# Side-chain replacements in a nanobody against SdhE

The target is the FAD assembly factor SdhE from Anaplasmataceae.

Target sequence: MNELLVKRKKLLYRSLHRGCKEMDIILGNFASHYIHLLSSEDIDKYETIVSTNDHQLYKYIIGQDPIPQYLDNSIMKNIISFNESLVRSKLLA

Starting nanobody, numbered sequentially rather than by an antibody scheme: QLQLVESGGGLVQAGGSMRLSCAASRNIAHDVLGWHRQAPGKQRELVAKIMIVSTDYADSVKGRFTISRDNTKNTVYLQMNSLKVEDTAVYYCAAAVPLTGETYWGQGTQVTVSS

Predicted complex (target, then binder):
Amino acid sequence: MNELLVKRKKLLYRSLHRGCKEMDIILGNFASHYIHLLSSEDIDKYETIVSTNDHQLYKYIIGQDPIPQYLDNSIMKNIISFNESLVRSKLLA
Amino acid sequence: QLQLVESGGGLVQAGGSMRLSCAASRNIAHDVLGWHRQAPGKQRELVAKIMIVSTDYADSVKGRFTISRDNTKNTVYLQMNSLKVEDTAVYYCAAAVPLTGETYWGQGTQVTVSS
């Protein structure tokens, strides 16, 4: 019934099942932590990101390639920052 | 269990500034943090929200209020500038926990803006 709720579940599934270990980890961690806390506007931004080819998306997230304008949004910034935070935590542990 | 304690409220003249603080009992670096307010006879409304690095504001406060956090002090702030009588309310700090979505609230701090 709630279209937003259905969209969140689909995006969570897509985030966890990328077929690429690095992207499963990066997007899977972000979605697992935050998908239910994203507004409808944030969900639209996240869907655009999740729909991007993994090979290119990985390079954008780790800073190898510049982020194209259509992906340069607040959710992309949150994903990058969250992933850096998790990497730092594991190195310090 | 997360405890949130607001401070910094009080009486201020219209046009003035005030900063609210919210101290958390644990690390809140990954929590989605917000300030809400409730005026007498009205429903509680979201004022400002911060998620990791991104911020969102109610239209009525954009350009006047700024939410921020200091993760080393487990504290979230609301800087309120150009205050209006309409900003008079009890202000509540809120934290939504990642993974579970559970939301914790402070007890609130009164802000009164006089003309």

All structures and changes in binding described here come from computation, not experiment.

## I52T and T100I

We try I52T with T100I on the starting nanobody, our first reference, and predicted binding drops sharply. In the reference, I52 in CDR2 lies against the target's Y34, N78 and F82, while T100 in CDR3 only grazes target H36. The mutant cannot be placed reliably. A smaller, polar threonine probably suits those aromatic rings poorly, but the two replacements cannot be judged separately.

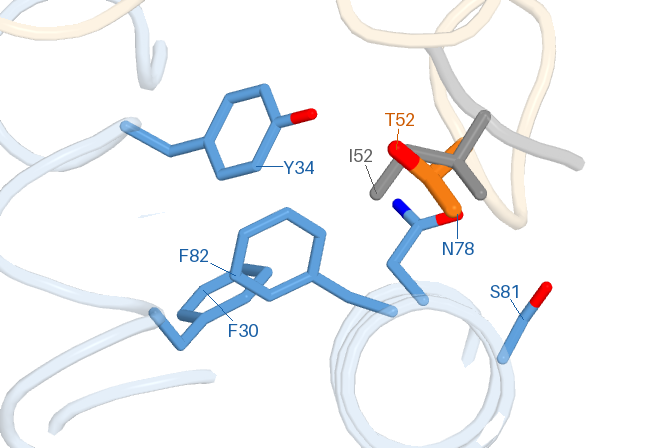
I52T laid onto the reference pose, with the old side chain gray, the new one orange, and target residues including Y34, N78 and F82 blue. Each close-up shows one of several predicted models, with close polar atoms joined by dashes; the text goes by what most predictions agree on, which may be fewer bonds.

## M51P and V53T

The modelled interaction of the M51P, V53T mutant loses a great deal of strength against the reference. In CDR2, M51 reaches the target's F30, Y34, L38 and N78, while V53 rests on target K77, N78 and S81 and hydrogen-bonds to N78 through its backbone. No dependable complex emerges for the mutant. Proline may distort the loop, and threonine puts a hydroxyl where a methyl was; either could be responsible.

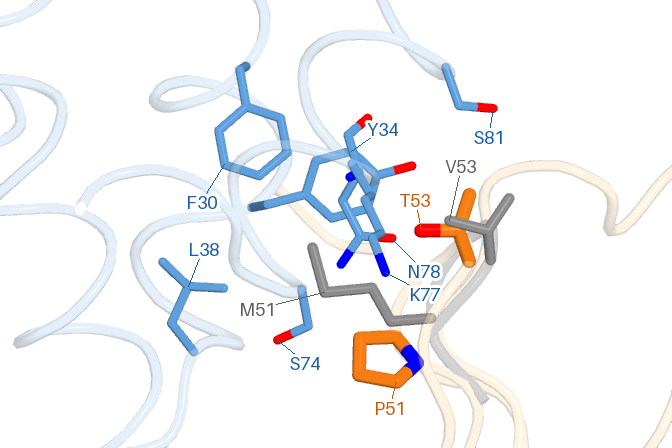
M51P and V53T overlaid on the reference pose, near target F30, Y34, L38, K77, N78 and S81.

## V53N

The model suggests that V53N leaves affinity far lower than before. Valine's contacts with the target helix at K77, N78 and S81 give way to an uncertain binding mode. Although those neighbours are polar, a polar partner does not help, perhaps because valine fits against their carbon atoms while its backbone does the hydrogen bonding.

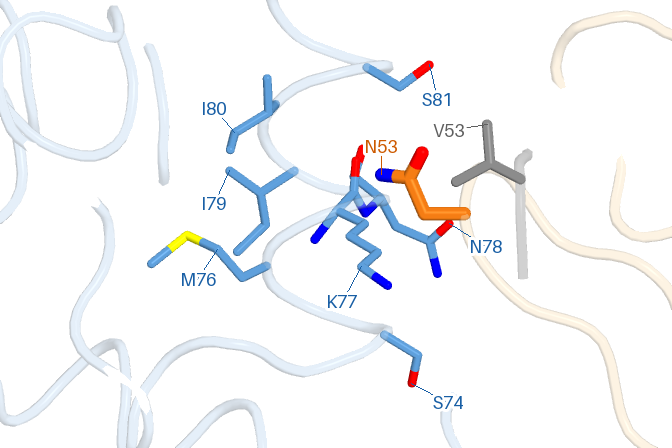
V53N superimposed on the reference pose beside target K77, N78 and S81.

## V53D

Under V53D, the interface is expected to become much weaker. One could imagine aspartate pairing with target K77, which valine touches, but the mutant finds no convincing position. The likely cost is stripping water from a carboxylate pressed against the helix.

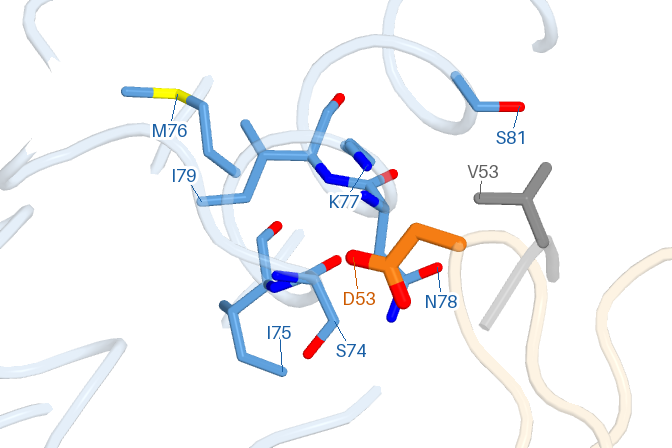
V53D laid onto the reference pose, with target S74, K77, N78 and S81.

## V53L

We try V53L, and binding falls steeply, per the model. Again there is no trustworthy complex, although leucine keeps the position hydrophobic. Taken with asparagine and aspartate, this suggests that the surface at target K77, N78 and S81 selects for valine's compact, β-branched shape. V53 stays.

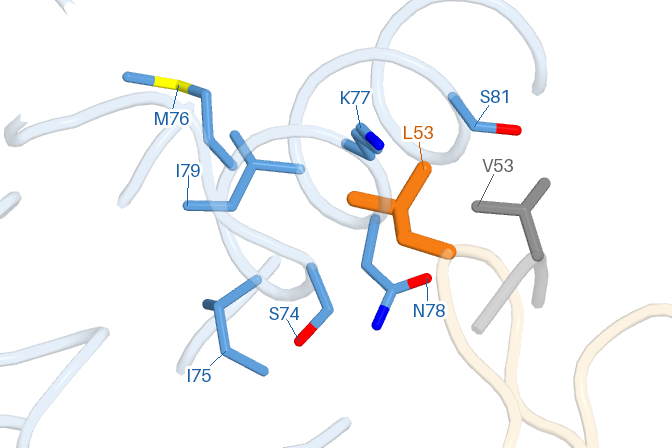
V53L overlaid on the reference pose next to target K77, N78 and S81.

## V32L

The predicted interaction of the V32L mutant keeps about the strength of the reference. V32 in CDR1 touches the target's Y34 and L37, whereas leucine touches only L37. Its contact with the tyrosine thus seems dispensable, but with nothing gained, the reference keeps valine.

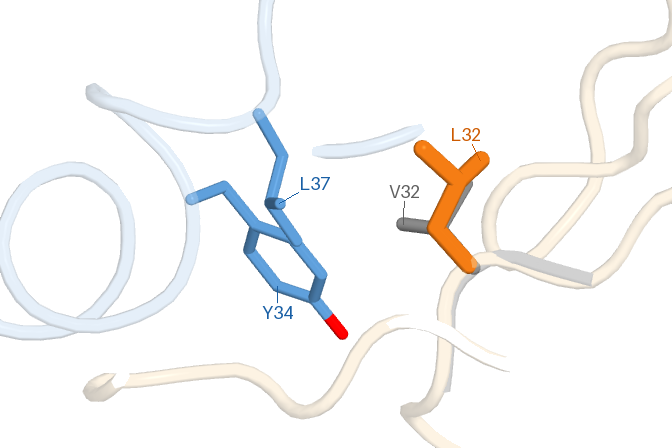
V32L beside target Y34 and L37.

## V32P and I52F

The model puts affinity far lower with V32P and I52F together. Both original residues touch target Y34, with V32 also meeting target L37 and I52 meeting target N78 and F82. The mutant's placement is too uncertain to read new contacts. Proline could disturb the CDR1 backbone, and phenylalanine could crowd CDR2.

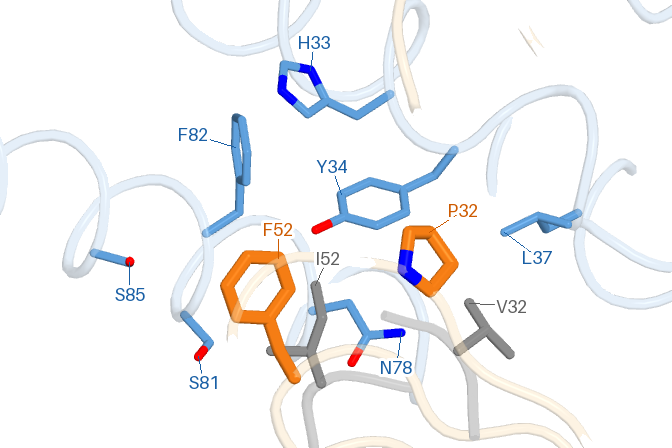
I52F and V32P with target Y34, L37, N78 and F82.

## I52F

Under I52F alone, the computed interface becomes weaker. The ring keeps isoleucine's contacts with target Y34, N78 and F82 and adds S81. Elsewhere, though, binder V53 stops packing against target N78, and binder L99 against target H33, so the extra bulk may shift the nanobody on its site. The loss is milder than in the double mutant, implying that V32P does harm there too. Neither replacement is kept.

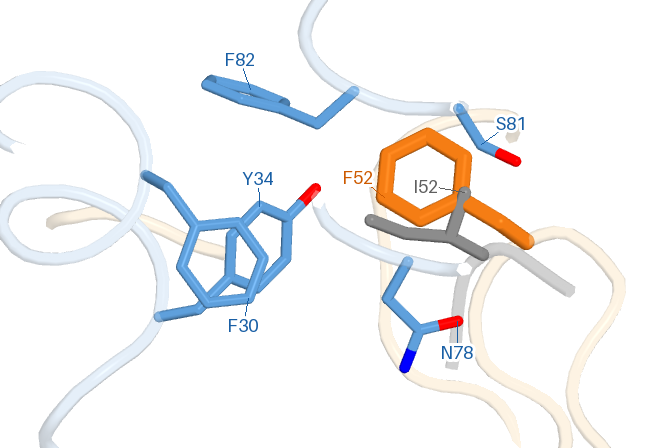
I52F among target Y34, N78, S81 and F82.

## M51L and L99N

We try M51L with L99N, and predicted binding rises. L51 retains target Y34 and N78 but gives up methionine's reach to F30 and L38. In CDR3, N99 loses leucine's packing against target H33 while preserving the hydrogen bond between their backbones. These contacts do not explain the gain, and this mutant cannot tell us which replacement supplies it. Both carry forward into the new reference.

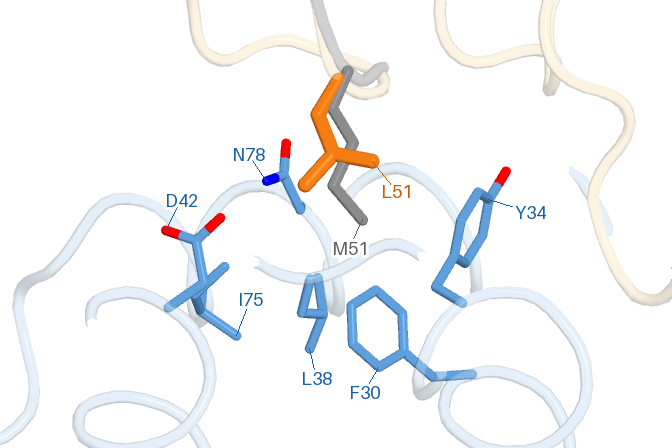
M51L with target F30, Y34, L38 and N78.

## V97W

The V97W mutant's modelled interaction is far weaker than that of the reference. V97 in CDR3 only brushes target L37, and with tryptophan the complex cannot be modelled reliably. Since there is so little direct contact to lose, the large indole more likely upsets the conformation of CDR3. Valine remains.

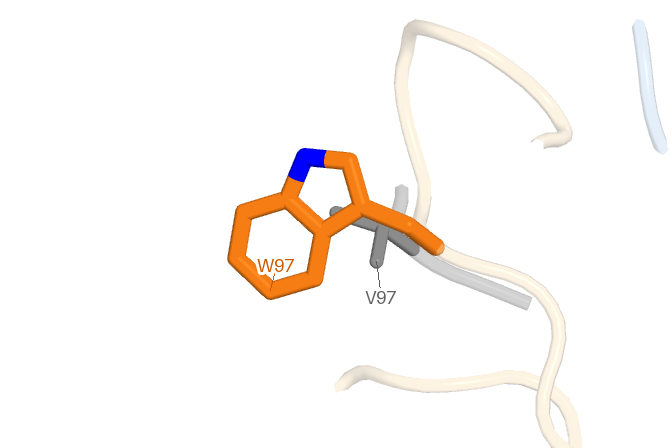
V97W, with no target residue near enough to be drawn.

## L51I

The model suggests that L51I leaves affinity lower than before. Leucine meets target Y34 and N78, while isoleucine holds only Y34. The two are the same size, so branching closer to the backbone probably fits this spot less well. The reference keeps L51.

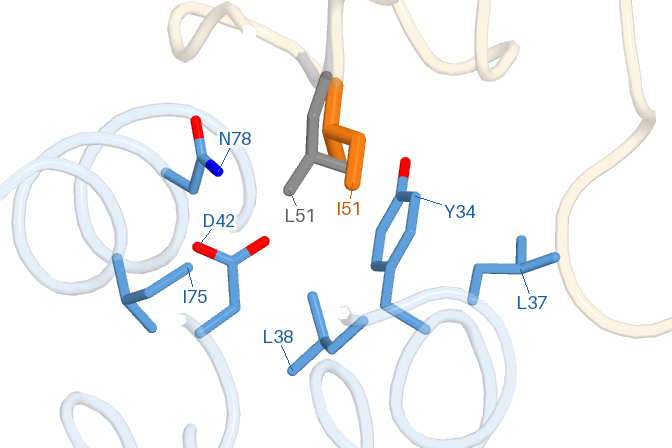
L51I near target Y34, L37, L38 and N78.

## I52L

Under I52L, the interface is predicted to become stronger. Leucine touches the same target residues as isoleucine, Y34, N78 and F82, so the contacts alone offer no explanation. Moving the branch outward may seat the side chain better against the rings without phenylalanine's bulk. This mutant becomes the reference.

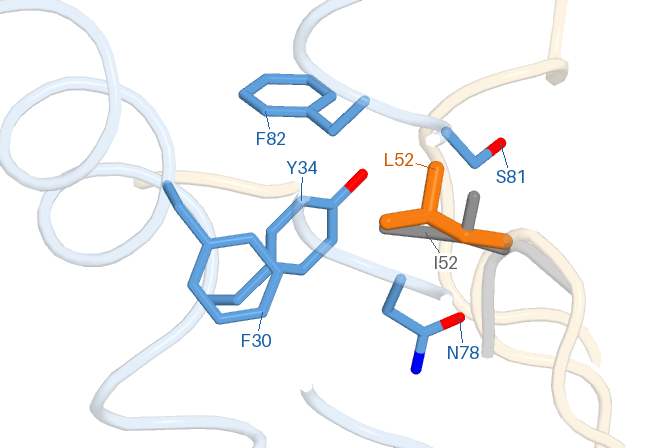
I52L against target Y34, N78 and F82.

## L51M

We try L51M, restoring the starting residue, and binding improves in the model. Where leucine lies against target Y34 and N78, methionine contacts Y34, L37 and L38 and makes a backbone hydrogen bond to N78. Its longer, flexible chain seems better able to follow this hydrophobic surface, and M51 joins the reference. This also hints that L99N drives the earlier paired gain, although binder position 52 has changed in between.

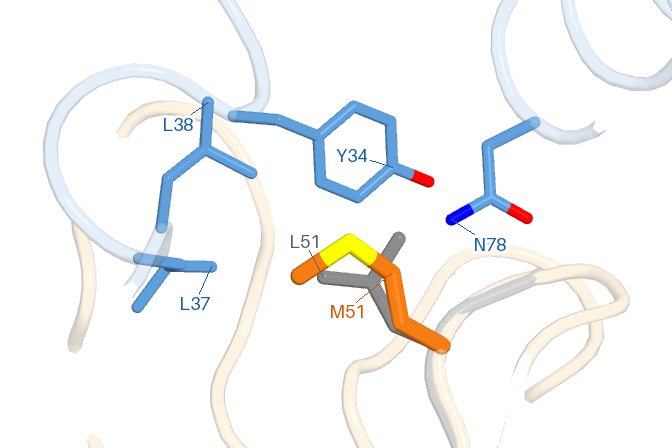
L51M with target Y34, L37, L38 and N78.

## A96T

The computed interaction of the A96T mutant roughly matches the reference in strength. At this CDR3 position, threonine rests on target L37 as alanine does, but binder V32 loses its own contact with that leucine. The larger side chain may simply take over some of its neighbour's surface. A96 is retained.

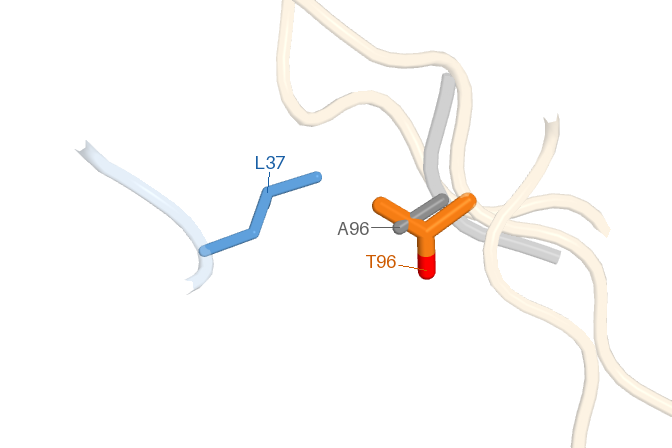
A96T beside target L37.

## M51F and N99L

The model indicates that M51F with N99L leaves affinity much lower. F51 keeps target Y34 and L38 and the backbone hydrogen bond to N78, loses L37, and adds packing against F30 and N78. L99 preserves the backbone bond to target H33 and gains packing against target S32 and H33. Nothing here accounts for so large a loss. A rigid ring may strain the fit, or asparagine may be missed, but the effects are not separated. The reference stands.

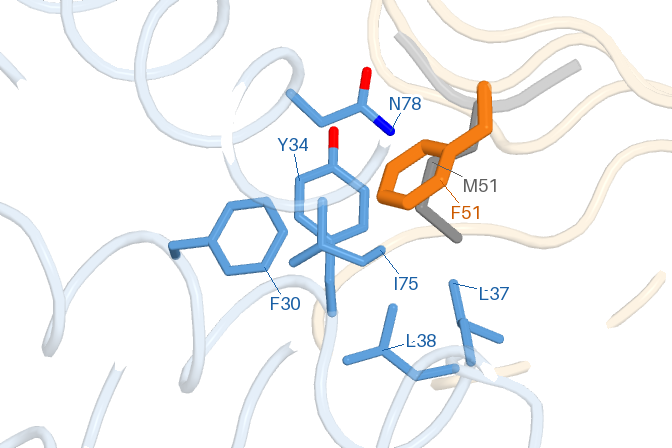
M51F among target F30, Y34, L37, L38 and N78.

## P98D

Under P98D, the predicted interface becomes far weaker. P98 in CDR3 sits against target H33 and Y34, whereas aspartate only skims H33 and L37. The backbone hydrogen bonds from binder N99 to target H33 and from binder M51 to target N78 disappear. Binder H30 gains a backbone bond to target H33, and M51 picks up packing against target F30 and N78, but these do not compensate. Proline probably both covers the rings and holds CDR3 in register, and it stays.

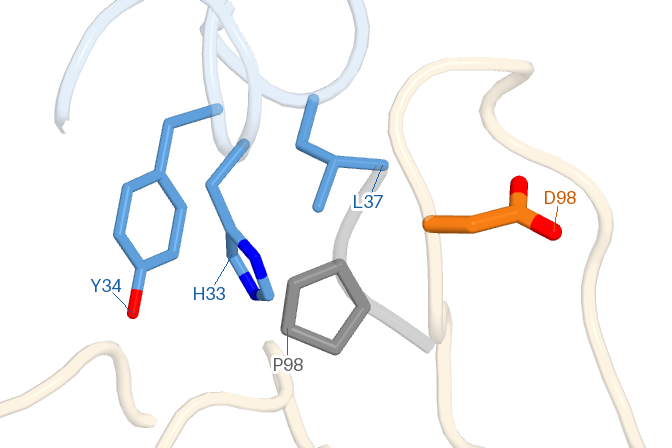
P98D near target H33, Y34 and L37.

## L52D

We try L52D, and modelled binding drops steeply. Leucine's contacts with target Y34, N78 and F82 give way to a complex with no reliable arrangement. Burying a charge against these aromatic rings is probably too costly, and the reference keeps L52.

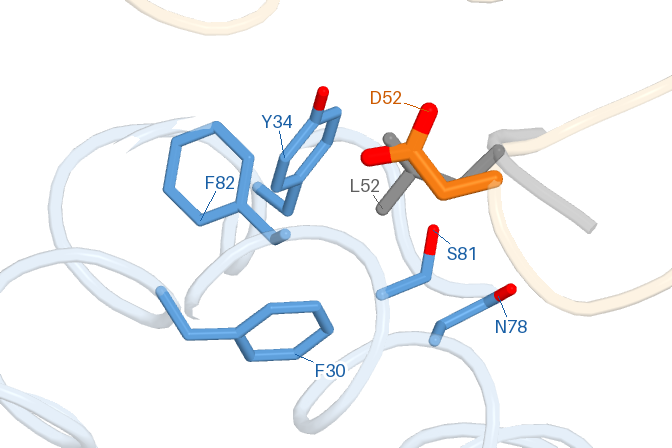
L52D laid onto the reference pose, with target Y34, N78 and F82.

## What the predictions favor for SdhE

The best design overall is the reference reached with L51M. It differs from the start only by I52L and L99N, yet its predicted binding is far better.

Final sequence: QLQLVESGGGLVQAGGSMRLSCAASRNIAHDVLGWHRQAPGKQRELVAKIMLVSTDYADSVKGRFTISRDNTKNTVYLQMNSLKVEDTAVYYCAAAVPNTGETYWGQGTQVTVSS

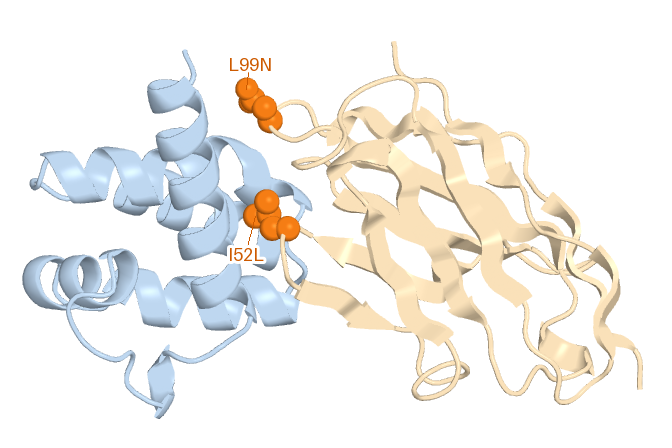
The whole final complex, with SdhE pale blue, the nanobody pale orange, and the side chains changed by I52L and L99N as orange spheres.

The predictions favor a binder that covers the target's helical surface around Y34, L37, L38 and F82 with well-fitted nonpolar side chains and hydrogen-bonds to target N78. CDR2 carries much of this. It does best with flexible methionine at 51, leucine at 52 and compact valine at 53, while S54 and the backbones of M51 and V53 bond to that asparagine.

In CDR3, the predictions favor proline at 98 and a backbone hydrogen bond from position 99 to target H33. Asparagine appears preferable to leucine at 99, although that replacement is never tested alone. In CDR1, H30 bonds to target Y34 and S85 and touches F82, but is never varied. Binder positions 32 and 96, beside target L37, accept leucine and threonine respectively without predicted benefit.

The choices to avoid, according to the model, are aspartate at binder positions 52, 53 or 98, asparagine or leucine at 53, isoleucine at 51, and bulky aromatics at 52 or 97. Proline at 32 or 51 and phenylalanine at 51 are also suspect, though seen only in double mutants. On this surface, side-chain shape appears to matter more than added bulk or extra contacts.